Nanobody design against a Christensenellaceae metallopeptidase

The target was a metallopeptidase family protein from Christensenellaceae bacterium.

Target sequence: MNIDCFVSTVENLCQKLPDKIFEGLNLGIGISEEIKLHPKTKKHKAPLYIFGEYRYGIHTGCGILLYYGSFINAYPGISEELLKKKIEETLKHELMHHLETQAGERKLAIADAMRLKGYCDT

Starting nanobody, numbered sequentially along the chain: QVQLQESGGGLVQAGGSLRLSCAASGTNLRLHPTGWYRQAPGKEREFVATIGLLNRTNYADSVKGRFTISRDNAKNTVYLQMNSLKPEDTAVYYCAVNLDLSEEPDYWGQGTQVTVSS

Modelled complex:
């Protein structure tokens, strides 16, 4: 699978999802041509590939990065159909992190307000 | 080597319009979130707009409805259409690309001056 096919696969997957899922993901989805290895790879016999990351920057906002190089190197000889399934699994995993972060930000703010209120009552 | 070149800045009266361009080499802007930032004298650099995959866009509240970011993938160029300009929009405008979605963009252009007279 070349990079153009990879980009089209990601775009098609995103178009099948409700737009609401992407709310607050202001950087959207970026694609790196690099191979990303987990820092613990040097302690293992085989590479520990990173396929995607959810990123938060105070100045840049929230985004998802997919590592095209990691997909191509982790799955030599894989069918295009199965590779598309791996891409979908990774994308949905990172989108789940986004949804959890959005929910966690509200939950944390509510918890801080309740804790402060309880502190003042005692 | 990634290089970003801004153009289209200048002097304009309040209520006027300008279109900024950012031409890139050494990277494919369709793959990476690309945006506009601005810095007024004596102030910190601030976010203006970004464009990402599927042309998903985001804007600072201060420019929503007045500014439009767009991308031409064939020219590897990002644009900022600035309408209804105000003196508060006076700044150096920077194009920037964030390859790995770190806290700050990895590559910046040299900037283009926009001056809005009252």

All structures and substitution effects described here came from computation, and none was measured experimentally.

Round 1. The substitution L to F at position 31, in CDR1, was predicted to be neutral. The leucine lay against target I3, I31 and E33, whereas the phenylalanine rested on the target's helical I3 and V7. Both made a backbone-to-backbone hydrogen bond with target I31, so the ring apparently traded one set of contacts for a comparable one. The starting design remained the template.

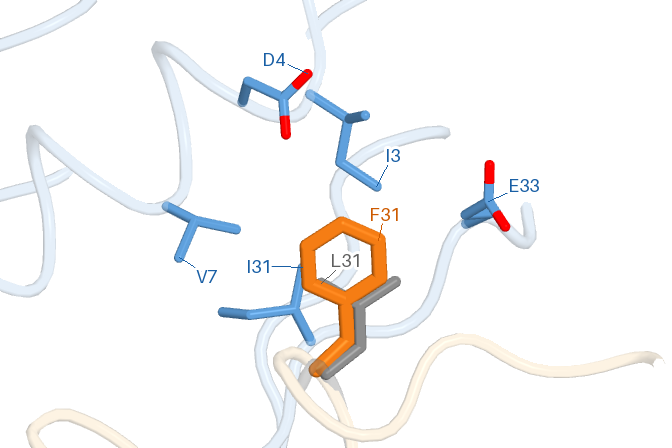
L to F at position 31 near target I3, V7, I31 and E33, with the old side chain in gray, the new one in orange and target residues in blue. In every panel, a dashed line is a polar contact in that particular model; only those that persist from model to model count as bonds in the text.

Round 2. A CDR3 variant with N to S at position 98, D to S at position 100 and L to P at position 101 was predicted to bind worse. In the template, N98 had no stable contact, D100 made a backbone hydrogen bond to target R55, and L101 covered the target strand residues R55, G63, I64 and L65. The variant could not be placed reliably. Proline may have removed that packing or distorted the loop, but its effect was not isolated, and none of the three was kept.

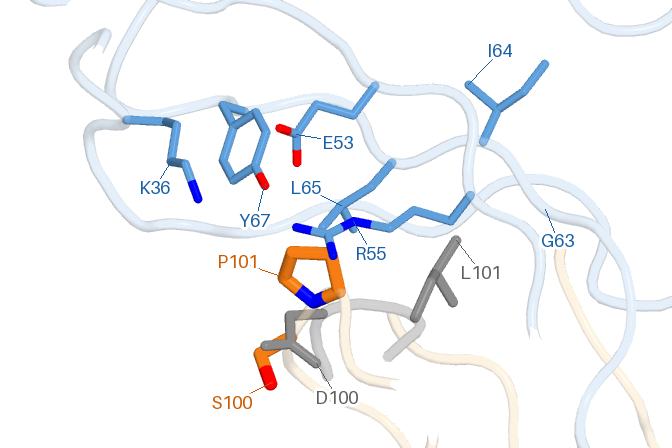
L to P at position 101 and D to S at position 100, laid onto the template's pose near target R55, G63, I64 and L65.

Round 3. In CDR2, L to P at position 53 with L to Y at position 54 was expected to reduce affinity. Binder L53 had contacted target V10, E11 and I29, and binder L54 had contacted target E11, C14 and Q15. The variant's binding geometry was uncertain, so the proline's rigidity and the tyrosine's bulk were both possible causes. The template kept its leucines.

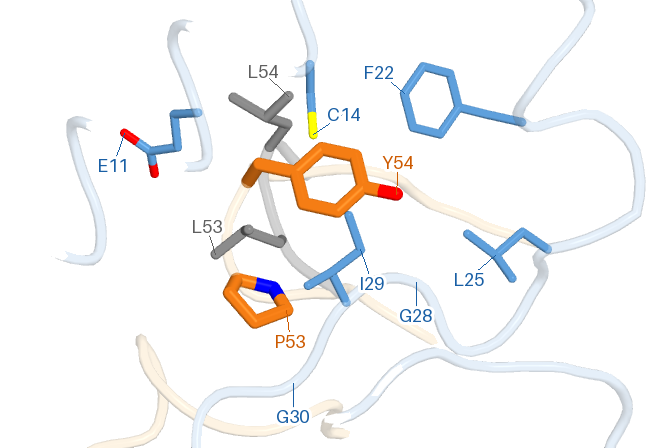
L to P at position 53 and L to Y at position 54 near target E11, C14, F22 and I29.

Round 4. Changing L to M at position 53 left the predicted affinity about the same. Methionine retained the contacts with target V10, E11 and I29 and also reached target I31. A flexible hydrophobic chain of similar volume seemed to fit this site between helix and strand equally well, and the template was unchanged.

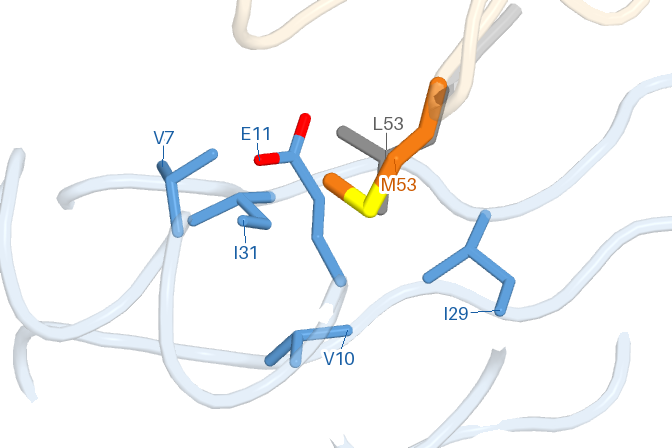
L to M at position 53 among target V10, E11, I29 and I31.

Round 5. The single substitution L to R at position 54 was predicted to be deleterious. The leucine had rested on target E11, C14 and Q15. Arginine could in principle have paired with the glutamate, but no dependable pose emerged to support such a salt bridge. A long, charged side chain may have been hard to accommodate here, and it was not adopted.

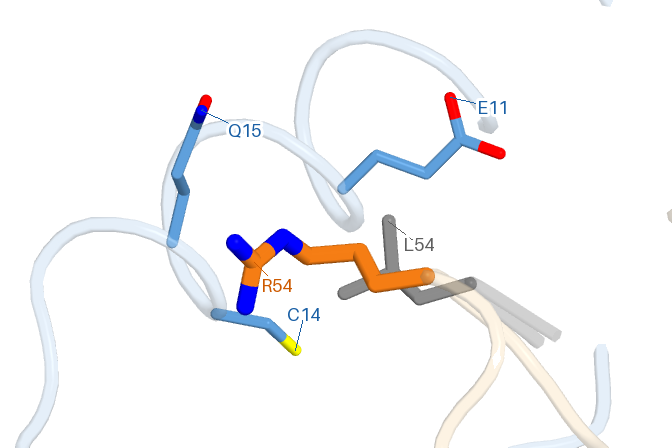
L to R at position 54 beside target E11, C14 and Q15.

Round 6. Together, T to H at position 50, L to K at position 54 and L to D at position 101 were expected to reduce affinity greatly. Binder T50 had hydrogen-bonded to the backbone of target N26, and the two leucines had covered separate target patches. The variant's contacts could not be established. Placing charges on both patches probably carried a desolvation cost, although no single substitution could be blamed. The template stood.

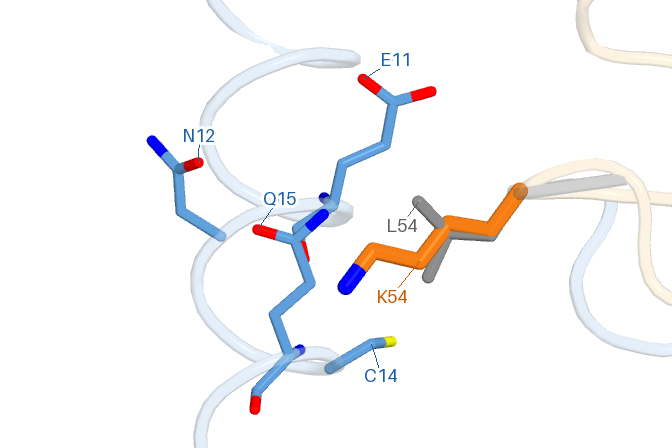
L to K at position 54, superimposed on the template's pose near target E11, C14 and Q15.

Round 7. With L to G at position 54, the nanobody was predicted to bind better. The leucine's contacts with target E11, C14 and Q15 shrank to a faint touch on E11, so packing did not explain the gain. Glycine may have allowed CDR2 a more relaxed backbone conformation. This variant became the template.

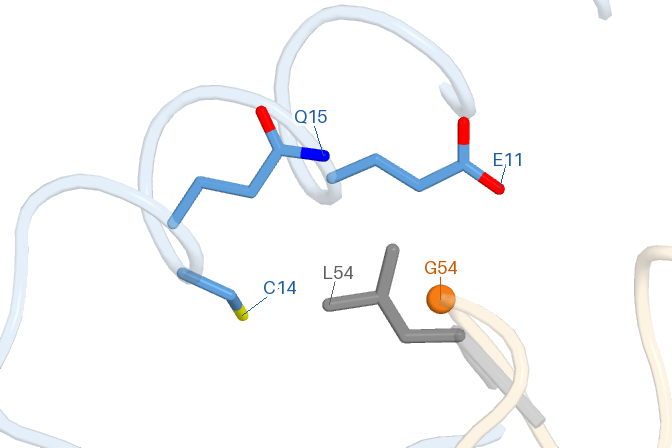
L to G at position 54 next to target E11, C14 and Q15.

Round 8. Combining N to D at position 28 with L to H at position 101 was predicted to be deleterious. Neither residue at binder position 28 made a lasting contact. The histidine kept the leucine's contacts with target R55, G63, I64 and L65, reached target L27, and hydrogen-bonded to the backbone of target I64. Burying a polar ring among largely hydrophobic neighbors may have cost more than these additions returned, although the aspartate could also have contributed. Both were dropped.

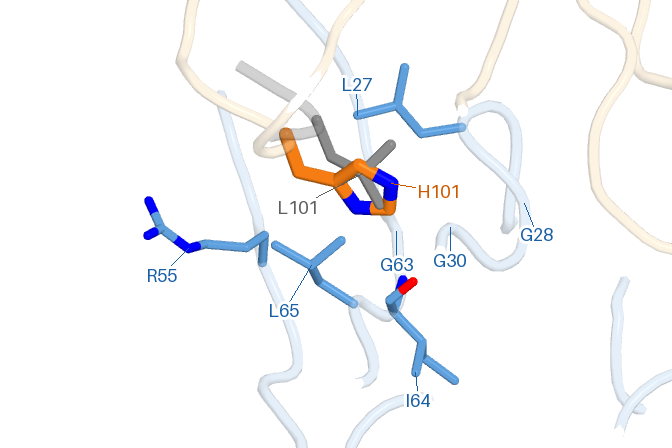
L to H at position 101 among target L27, R55, G63, I64 and L65.

Round 9. A variant carrying R to Y at position 30, L to Y at position 53 and N to Y at position 58 was predicted to bind far worse. In the template, R30 lay on target V7 and formed a salt bridge with target E11, L53 sat among target V10, E11, I29 and I31, and N58 hydrogen-bonded to the backbone of target N26. No trustworthy model of the new complex was obtained. Loss of the charge pair and crowding by the rings were plausible causes, and the template was retained.

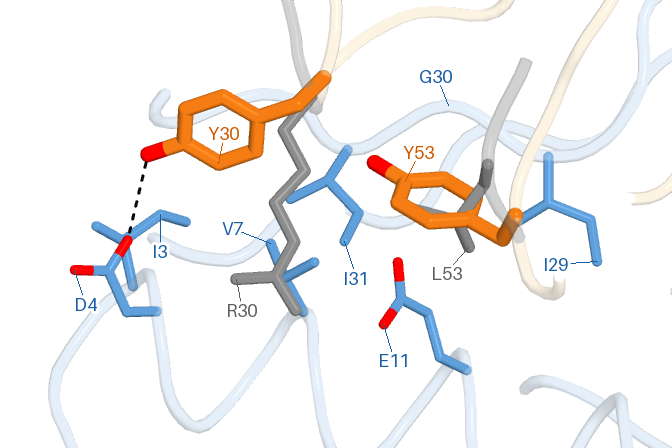
L to Y at position 53 and R to Y at position 30 near target D4, V7, E11, I29 and I31.

Round 10. The pair P to L at position 33 and D to E at position 100 was expected to enhance affinity. The leucine touched target L27, as the proline had. The glutamate preserved the backbone hydrogen bond to target R55, and its longer side chain contacted target S32 and L65 and hydrogen-bonded to S32, despite approaching the like-charged target E34. Either a better hydrophobic fit or this added reach could have helped. Both substitutions entered the template.

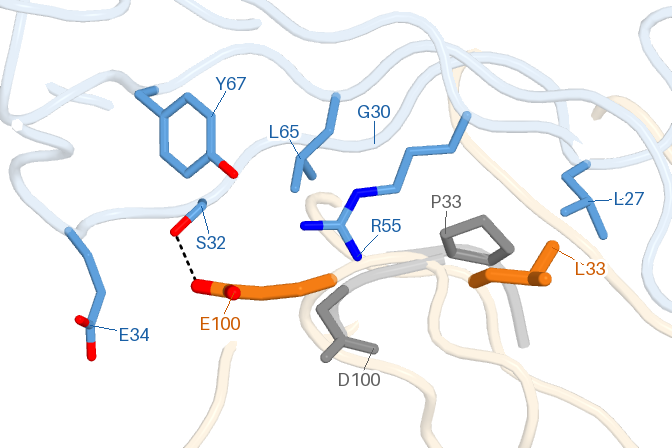
D to E at position 100 and P to L at position 33 with target L27, S32, E34, R55 and L65.

Round 11. In CDR3, E to G at position 103 was predicted to be beneficial. The glutamate had leaned on the target loop residue T60, which the glycine only grazed. Elsewhere, binder R56 gained a salt bridge with target D19, while binder E100 lost its contacts with target S32 and L65. These mixed changes gave no clear explanation for the gain. The glycine was carried forward.

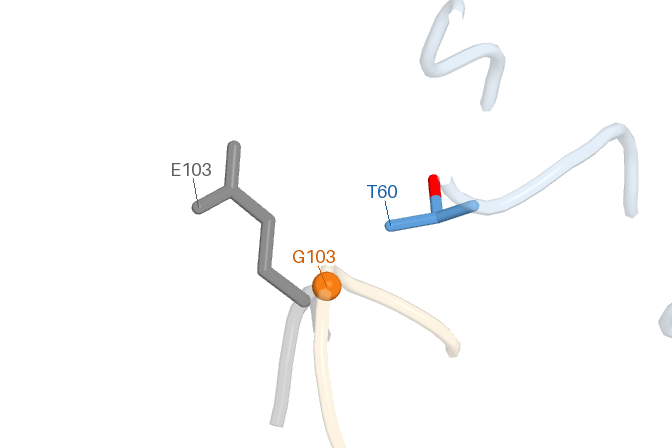
E to G at position 103 beside target T60.

Round 12. Introducing G to L at position 54 and L to R at position 99 gave a design that was predicted to bind better. The restored leucine contacted target E11 and Q15, while the arginine, like its predecessor, only brushed target L65. Binder L53 lost contact with target I31, and binder R56 lost its salt bridge with target D19. Since glycine had outperformed leucine in round 7, the gain may have come from the arginine or from the altered background. The template took both substitutions.

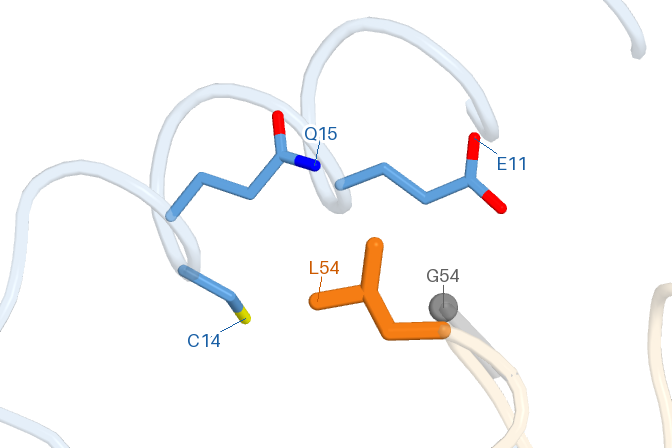
G to L at position 54 near target E11, C14 and Q15.

Round 13. The reversion G to E at position 103 was expected to leave affinity essentially unchanged. It restored the fuller contact with target T60, which apparently counted for little. The advantage of glycine in round 11 thus seemed to depend on the surrounding sequence. G103 stayed in the template.

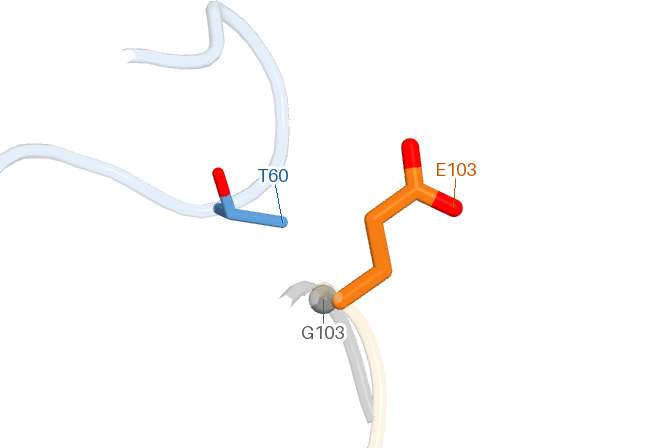
G to E at position 103 next to target T60.

Round 14. Three CDR2 substitutions, G to N at position 52, R to I at position 56 and N to P at position 58, were jointly predicted to be beneficial. The asparagine met target L27 and G28, where glycine had made no steady contact. Binder position 56 switched from target F22 to N26, and the proline stayed against N26 but gave up the hydrogen bond to its backbone. Binder L54 gained target C14 and F22, binder L53 exchanged target V10 for I31, and binder R30 lost a salt bridge with target D4 and a hydrogen bond to target S8. Closer packing across CDR2 probably outweighed the lost polar bonds, and all three joined the template.

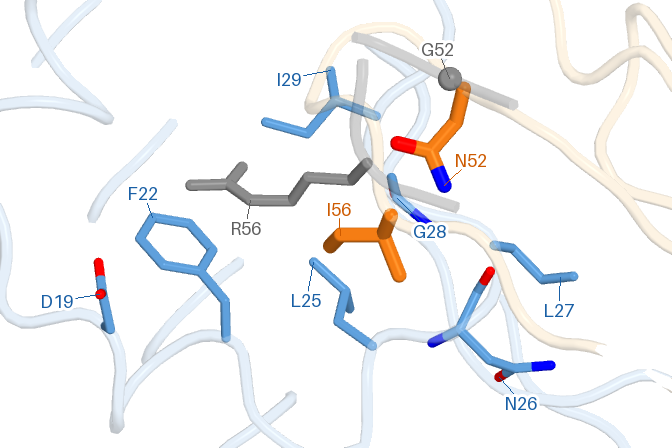
R to I at position 56 and G to N at position 52 along target F22, N26, L27 and G28.

Round 15. Affinity was expected to fall sharply with L to V at position 53 and L to K at position 54. Binder L53 had contacted target E11, I29 and I31, and binder L54 had occupied a hydrophobic patch formed by target C14, F22 and I29. The variant had no well-defined pose. Valine may have been too short for its site, and lysine's charge was probably ill suited to the patch. Neither was kept.

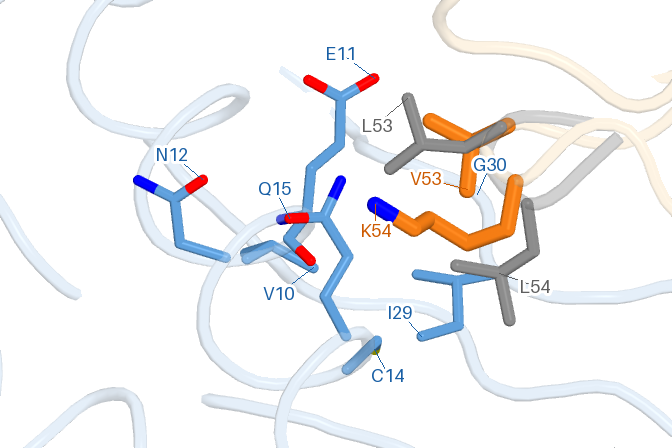
L to K at position 54 and L to V at position 53, overlaid on the template's pose near target V10, E11, C14 and I29.

Round 16. On its own, L to F at position 53 was predicted to be strongly deleterious. The phenylalanine kept the contacts with target E11, I29 and I31 and added target V7 and V10, so lost contacts were not the cause. Given the tolerance of methionine in round 4, the rigid ring was probably too bulky for the space between helix and strand. The template kept L53.

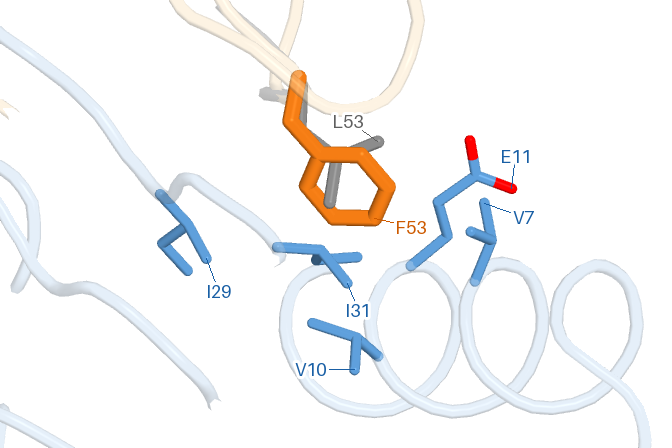
L to F at position 53 among target V7, V10, E11, I29 and I31.

The best design was the template from round 14, which was predicted to bind far better than the starting nanobody and had a confidently modelled interface. It differed from the start by L33, N52, I56, P58, R99, E100 and G103.

Final sequence: QVQLQESGGGLVQAGGSLRLSCAASGTNLRLHLTGWYRQAPGKEREFVATINLLNITPYADSVKGRFTISRDNAKNTVYLQMNSLKPEDTAVYYCAVNRELSGEPDYWGQGTQVTVSS

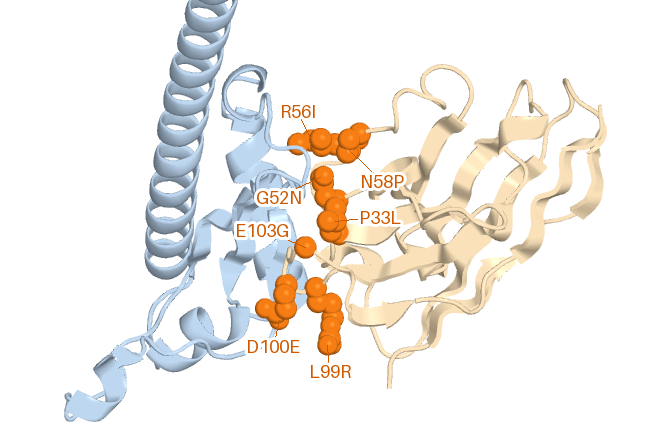
The final complex, with the target in pale blue, the binder in pale orange and the side chains that differ from the start as orange spheres.

Overall, the predictions favored an interface carried by medium-sized aliphatic side chains. At binder position 53, leucine fitted against target E11, I29 and I31, and methionine was tolerated. Leucine at position 101 covered target L27, R55, G63, I64 and L65. Leucine at position 54 ended on target C14, F22 and I29, although glycine was preferred in the starting background.

Around this core, the favored design kept binder R30 paired with target E11 and held a backbone hydrogen bond from position 31 to target I31, which either leucine or phenylalanine supported. Binder E100 made a backbone hydrogen bond and a salt bridge with target R55. Binder L33, N52, I56 and P58 lined the target loop from N26 to G28 with uncharged side chains, although these four and E100 were favored only in combinations.

The predictions argued most directly against an aromatic ring at position 53 and arginine at position 54. Combinations containing proline or valine at 53, lysine or tyrosine at 54, or proline, aspartate or histidine at 101 were also disfavored. At these positions, side-chain size and polarity appeared to be better guides to predicted affinity than additional contacts.